# Shaping a nanobody against a DUF1573 protein

The target is a DUF1573 domain-containing protein from Bacteroides heparinolyticus.

Target sequence: VVAIGNPIHNPMVKELYLKIIRGEEVRGEDKTKVVKTKLDIDHTSVSLGSFDWKEEQKATFVLKNIGDKLLVIEGVSTSCGCTTVTYSKEPVQPDKEIVLEVSYKAEHPEHFNKTITVYCNAETSPLVLQINGDAK

Starting nanobody, numbered sequentially along the chain: QVQLQESGGGLVQPGGSLRLSCAASGFTSSIIDMRWYRQAPGEEREFVAFINVGNGNTNYADSVKGRFTISRDNGKNTLYLQMNSLKPEDTAVYFCVAIDNNLKLSWGQGTQVTVSS

The predicted pose of the binder on its target:
């Protein structure tokens, strides 16, 4: 029985949809709630310092699921193609962490401040992270 | 299997200093980031500092800037935290953390730091 449309992009609807497909019982309370968890973020900005613009730089951000529901990262966007983000796509259990590795490769010397936007099923979504530095 | 062993904790007076060490071994992957976290009784675990292994860049929580220094011995895979001007608020279990290039975190067992008269 399909209780919802086909909206794969909303984590609450995605979770309910998965329950229906798996044949799991869906309770009335679950149908009316947005599935949200709580996120702890130890820092939202990382300085890469001064470096040779020709060298790729990497930094990490650590997110922890401090709520009682699964944490799902729906997507990540970056302010430029010079920045890419790698992370596990698996849902994050309560009390577990996920690492986002950010790679920055300058196309020319620049002083920069780039943003990474993380969409997830937490109250803090969208979460904005920053990397900055001086690619010389 | 990665093993992280902290040492150097203890009891110290306010205003005092301690140096924590973390010996890391058992790597099957490259380590890209090493960190210190702390947890006081009844509180959530709190970020203290990290060091990027590739370029040596460091970052600190605001509550410890200017008082704590994270560093690393390139040849021995040992992480350090020099803690100066210690305050009662710094009392906590301090954990060493390593992140490998598969983005897996490994946690140490922790070492107790107590700042009290």
């Amino acid at each position: 029985v399909v209780a919802i449309g086909n909206p794969i992009h909303n984590p609450m609807v995605k979770e309910l949809y998965l329950k229906i497909i798996r044949g799991e019982e869906v309770r009335g309370e679950d149908k009316t709630k947005v599935v949200k968890t709580k996120l702890d973020i130890d820092h939202t900005s990382v300085s890469l310092g001064s470096f040779d613009w020709k060298e790729e730089q990497k930094a990490t951000f650590v997110l922890k699921n401090i709520g009682d529901k699964l944490l799902v990262i729906e997507g990540v966007s970056t302010s430029c193609g010079c920045t890419t983000v790698t992370y596990s796509k698996e849902p994050v259990q309560p009390d577990k962490e996920i690492v986002l590795e950010v790679s920055y490769k300058a196309e020319h010397p620049e002083h920069f401040n780039k943003t990474i936007t993380v969409y997830c099923n937490a109250e803090t979504s969208p979460l904005v992270l920053q990397i900055n530095g001086d690619a010389k | 299997q990665v093993q992280l062993q902290e040492s150097g904790g203890g009891l110290v007076q306010p205003g005092g200093s301690l140096r924590l060490s973390c010996a890391a071994s058992g790597f099957t992957s490259s380590i890209i980031d090493m960190r210190w976290y702390r947890q006081a009784p009844g509180e959530e675990r709190e970020f203290v500092a990290f060091i990027n292994v590739g370029n040596g860049n460091t970052n600190y929580a605001d509550s410890v800037k200017g008082r704590f220094t994270i560093s690393r011995d390139n040849g021995k895979n040992t992480l350090y935290l020099q803690m100066n001007s210690l305050k009662p608020e710094d009392t906590a279990v301090y954990f060493c953390v390593a992140i490998d290039n598969n983005l897996k975190l490994s946690w140490g067992q922790g070492t107790q730091v107590t700042v009290s008269s």

All structures and binding changes here are computed predictions, not laboratory measurements.

## CDR2 and its edge

The first trial is Gly54Asn, and the binder's predicted hold on the target loosens sharply. Neither residue makes a steady target contact, but nearby, the binder's Asn57 stops resting against target Leu48. Glycine allows backbone shapes that other residues adopt less easily, so the swap may distort the loop. The starting design remains the parent sequence, the best so far and the basis for the next swap.

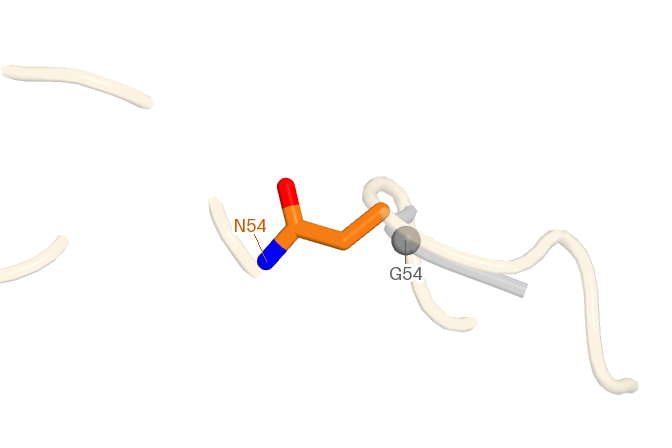
Gly54Asn, with the old residue gray and the new one orange; target residues, blue in the close-ups, are too distant to appear here. Dashes in these pictures mark polar contacts in a single prediction; some don't hold up in repeat predictions, and the text doesn't count them.

Phe50Tyr, placed in the parent sequence, shifts predicted binding favorably and is carried forward. Phenylalanine lies against target His43 and Val46, while tyrosine keeps only His43 in this model. Elsewhere, binder Asn59 gains hydrogen bonds to target His43 and the Ser45 backbone, and binder Glu44 forms a salt bridge with target Lys64, although binder Tyr37 loses its hydrogen bond to target Asp42. The benefit may come from this resettling of the surroundings.

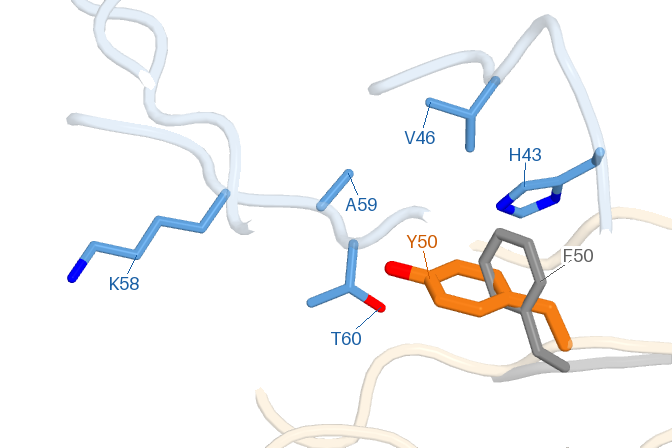
Phe50Tyr beside target His43, Val46 and Lys58 through Thr60.

Predicted affinity for the Asn57Ala variant goes up, and the swap joins the parent sequence. Alanine gives up a hydrogen bond to the backbone of target Leu48 but still nestles against that residue. Meanwhile, binder Ile32 gains contact with target Lys58 and Glu101, and binder Asp33 bonds to the backbone of target Thr60. A smaller side chain here may let CDR1 seat more closely.

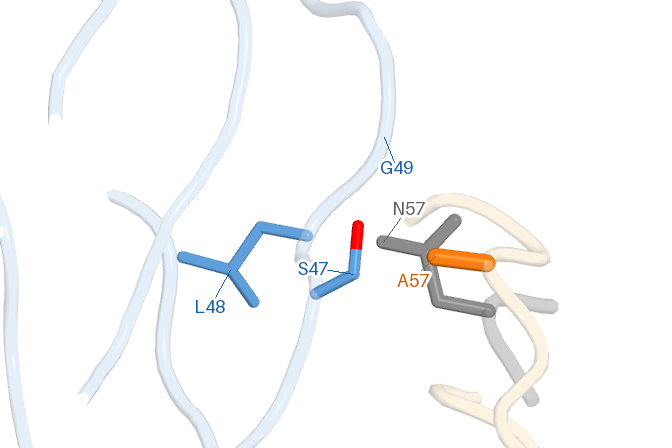
Asn57Ala with target Ser47, Leu48 and Gly49.

## CDR3 and CDR1 against the target's strands

With Leu103Gly, the modelled hold is essentially unchanged, so leucine stays. This CDR3 side chain lies across target Thr86, Val99 and Glu101, whereas glycine only grazes Val99. Contacts that look substantial can apparently contribute little.

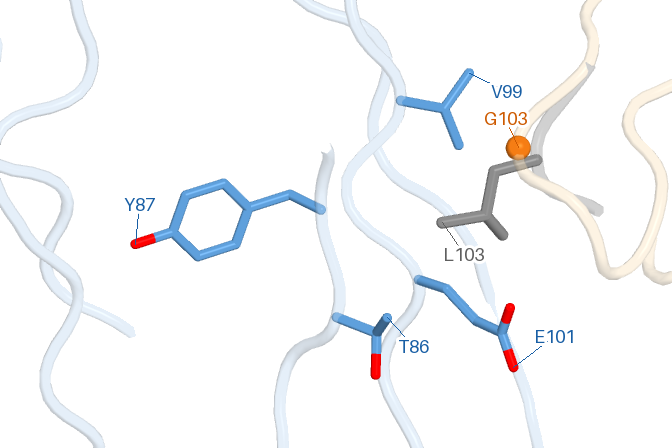
Leu103Gly near target Thr86, Tyr87, Val99 and Glu101.

Arg35Tyr, in CDR1, brings a large unfavorable shift in predicted binding. Arginine hydrogen-bonds to the side chain and backbone of target Thr60, an arrangement that a rigid aromatic ring probably cannot copy. The variant cannot be placed reliably on the target, so its own contacts are unknown.

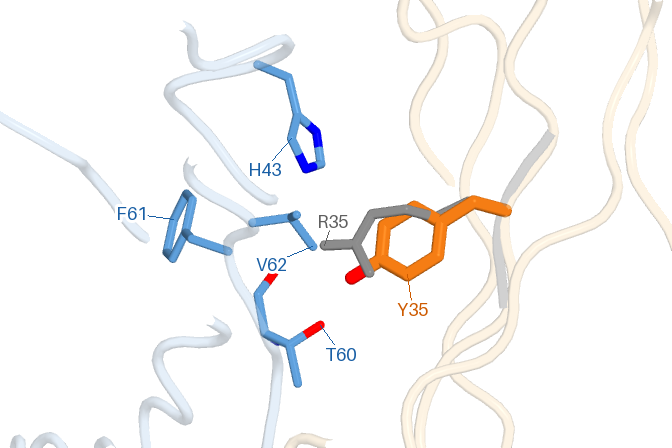
Arg35Tyr laid onto the parent sequence's pose, with target His43 and Thr60 through Val62.

Predicted affinity for the Arg35Thr variant goes down steeply. Again, no dependable binding arrangement emerges. Threonine can form hydrogen bonds but is much shorter than arginine. Together, these trials suggest that engaging target Thr60 takes arginine's reach and donor groups, perhaps helped by its charge. The binder keeps Arg35.

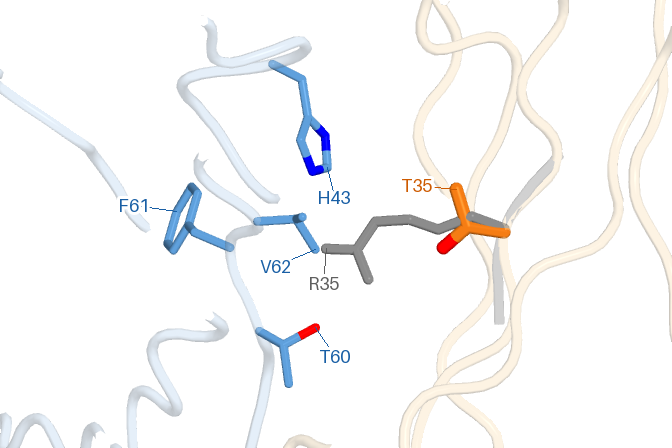
Arg35Thr laid onto the parent sequence's pose, beside target His43 and Thr60 through Val62.

## CDR2 along the target from His43 to Ala59

With Asn55Gln, the predicted hold loosens greatly. Asparagine hydrogen-bonds to the target's Leu48 backbone and to its Gln57, while glutamine merely brushes them. The amide group is the same, so the extra methylene probably carries it out of position.

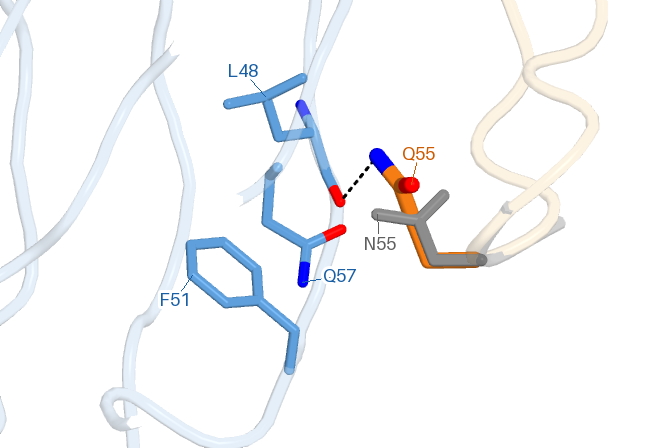
Asn55Gln with target Leu48, Phe51 and Gln57.

Asn55His shifts computed binding far in the unfavorable direction. Histidine leans on target Leu48 and preserves the bond to its backbone, but loses the bond to target Gln57. Reproducing part of asparagine's role seems insufficient.

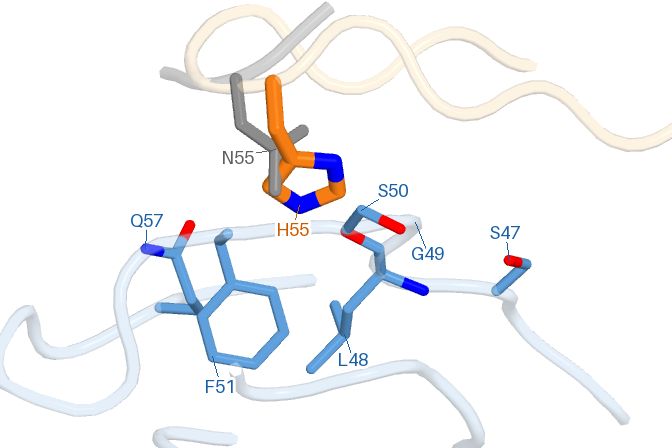
Asn55His alongside target Ser47 through Phe51, and Gln57.

Predicted affinity for the Tyr50Trp variant goes down, and tyrosine stays. In the current parent sequence, tyrosine touches target His43 and Val46; tryptophan keeps Val46 but trades His43 for Ala59. Binder Ile32 also loses target Lys58, and binder Asp33 loses its bond to the target's Thr60 backbone. The larger ring may push CDR1 out of its closer fit.

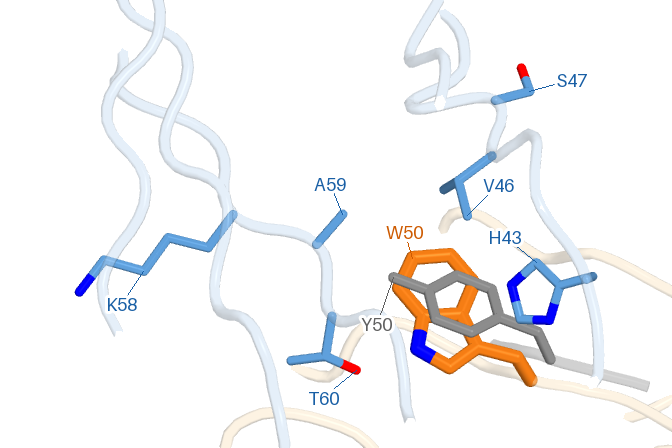
Tyr50Trp among target residues including His43, Val46, Ala59 and Thr60.

With Asn55Trp, the modelled hold becomes much looser. Tryptophan lies against target Phe51 and Gln57 and hydrogen-bonds to the latter, but the bond to the target's Leu48 backbone disappears. None of the replacements reproduces asparagine's bridge between Leu48 and Gln57, which likely explains their cost. The binder retains Asn55.

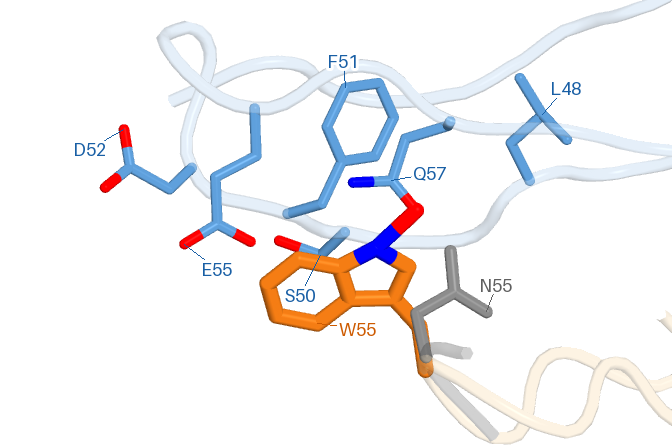
Asn55Trp near target residues including Leu48, Phe51 and Gln57.

Asn59Ile, placed in the parent sequence, leaves predicted binding about where it was and is not adopted. Asparagine touches target Ser47 and bonds to its backbone; isoleucine instead sits against target His43 and Val46. Around target Leu48, binder Asn55 exchanges its hydrogen bond for simple packing and binder Ala57 loses contact, while binder Leu103 picks up target Tyr87. The new packing may offset the lost bonds.

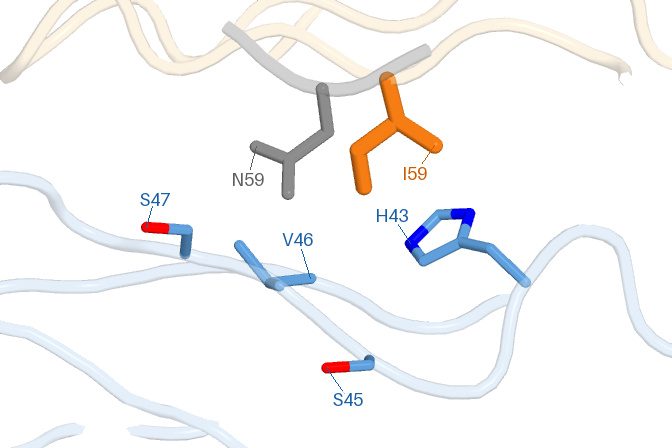
Asn59Ile with target His43, Ser45, Val46 and Ser47.

Predicted affinity for the Asn52Glu variant falls sharply, so the swap is dropped. Asparagine hydrogen-bonds to the backbone of target Lys58. With glutamate, the binder docks differently, and the new residue only skims target Met12, Val13 and Leu16. A longer, negatively charged side chain that cannot donate a hydrogen bond plausibly suits the original site poorly.

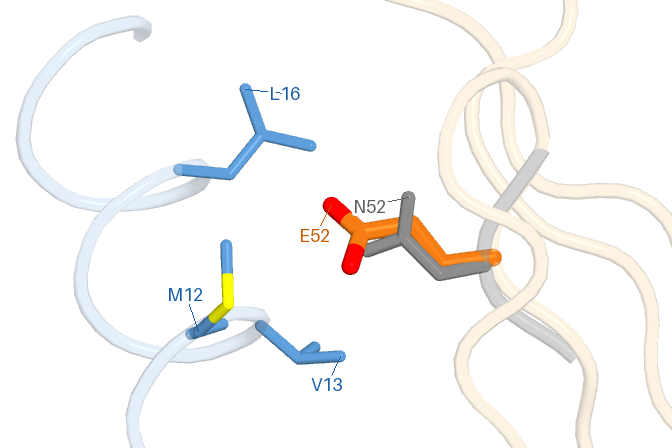
Asn52Glu, with the earlier binder laid onto the variant's pose, near target Met12, Val13 and Leu16.

## Around target Thr60 and the neighboring strands

With Ile99Ser in CDR3, the predicted hold tightens, and serine enters the parent sequence. Isoleucine rests on target Thr60 and Val99. Serine lets go of Val99 but stays against Thr60 and hydrogen-bonds to it, so a small polar partner may suit that threonine better. Binder Phe47 also gains a backbone hydrogen bond to target Asp42, and binder Asn59 meets target His43. These gains apparently outweigh binder Leu103 leaving target Val99 and Glu101, and binder Glu44 approaching the similarly charged target Asp40.

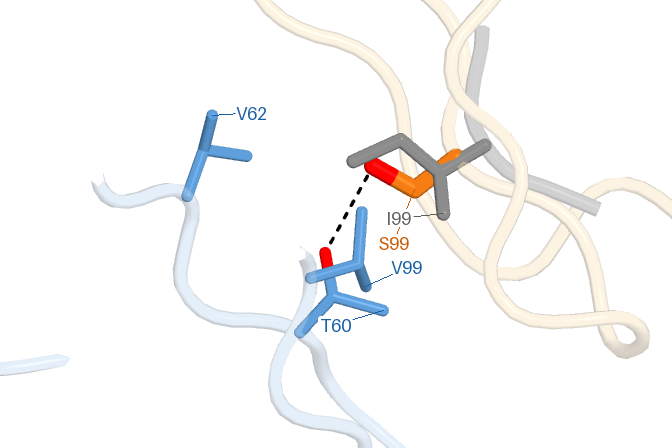
Ile99Ser facing target Thr60, Val62 and Val99.

Ile32Asn, in CDR1, shifts predicted binding unfavorably and is set aside. Isoleucine spans target Lys58, Ala59, Thr60 and Glu101, whereas polar asparagine scarcely reaches Glu101. Binder Arg35 gains a salt bridge to target Asp42 and contact with target Val62, but loses its hydrogen bond to target His43. Binder Phe47 also loses its backbone bond to Asp42. The new salt bridge does not appear to repay these losses.

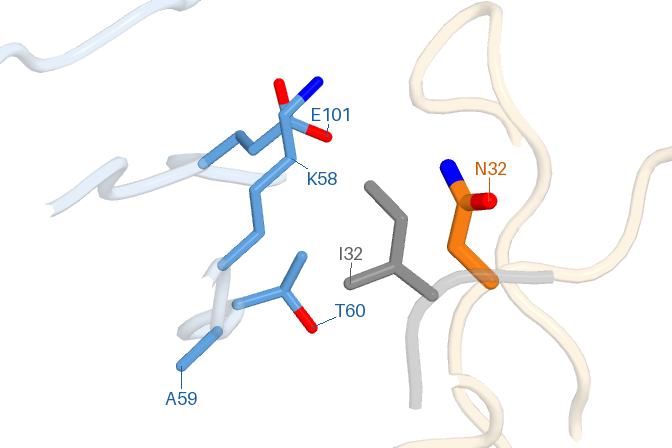
Ile32Asn with target Lys58, Ala59, Thr60 and Glu101.

Predicted affinity for the Asn52Leu variant goes down. Leucine fits against target Leu48 and Ala59, but its side chain cannot bond to the target's Lys58 backbone. Binder Arg35 again switches from target His43 to Asp42, and binder Phe47 loses its backbone bond. Glutamate and leucine both forfeit the Lys58 bond, suggesting that it matters, and asparagine stays.

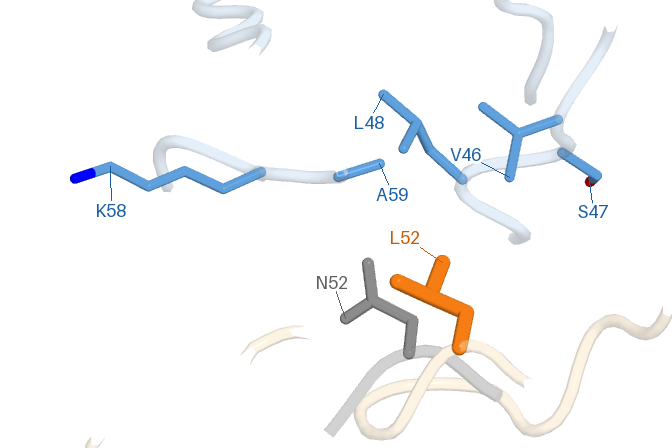
Asn52Leu beside target Val46 through Leu48, Lys58 and Ala59.

With Ile32Phe, the computed hold loosens greatly. Phenylalanine still covers target Lys58, Ala59 and Thr60 but misses Glu101, and the same changes recur at binder Arg35 and Phe47. The contacts do not explain why this costs more than asparagine does. Isoleucine is retained, and its branched shape may matter as well as its nonpolar character.

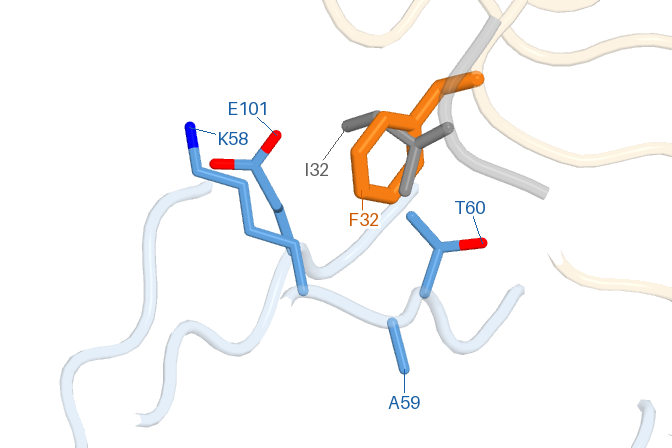
Ile32Phe beside target Lys58, Ala59, Thr60 and Glu101.

Leu103Asn leaves predicted binding roughly where it was, so the parent sequence stands. Leucine now rests on target Thr86 and Tyr87; asparagine keeps the Tyr87 contact and hydrogen-bonds to the Thr86 backbone. As with glycine earlier, the result points to a tolerant position.

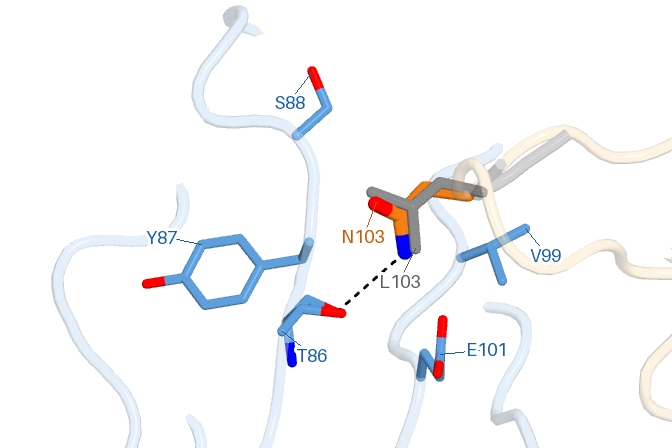
Leu103Asn near target Thr86 through Ser88, Val99 and Glu101.

## The whole interface

The best design carries Phe50Tyr + Asn57Ala + Ile99Ser. Its predicted binding is far better than that of the starting nanobody, and its interface is modelled with confidence.

Final sequence: QVQLQESGGGLVQPGGSLRLSCAASGFTSSIIDMRWYRQAPGEEREFVAYINVGNGATNYADSVKGRFTISRDNGKNTLYLQMNSLKPEDTAVYFCVASDNNLKLSWGQGTQVTVSS

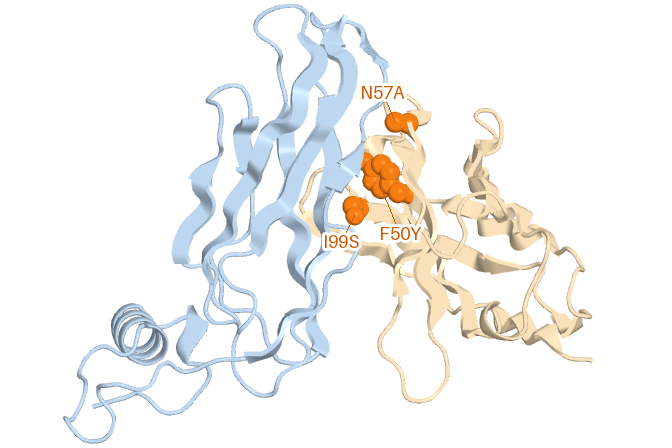
The final complex, with the target pale blue, the binder pale orange and the side chains changed by Phe50Tyr + Asn57Ala + Ile99Ser as orange spheres.

The predictions favor a binder that places hydrogen bonds precisely, often onto the target's backbone. Binder Asp33, Arg35 and Ser99 gather around target Thr60, with a long arginine favored at 35 and a small hydroxyl-bearing residue at 99; Asp33 itself is untested. In CDR2, short amides are preferred: Asn52 for the target's Lys58 backbone, and Asn55 to bridge target Leu48 and Gln57.

Around those bonds, the predictions favor closely fitted side chains on the binder: isoleucine at 32, tyrosine at 50 against target His43 and Val46, and small alanine at 57 against target Leu48. Glycine is favored at 54, probably for loop shape, while positions 59 and 103 tolerate the swaps tried. The changes to avoid are extra bulk at 32, 50 or 55, a polar residue at 32, an acidic or purely nonpolar side chain at 52, and giving up the binder's Arg35.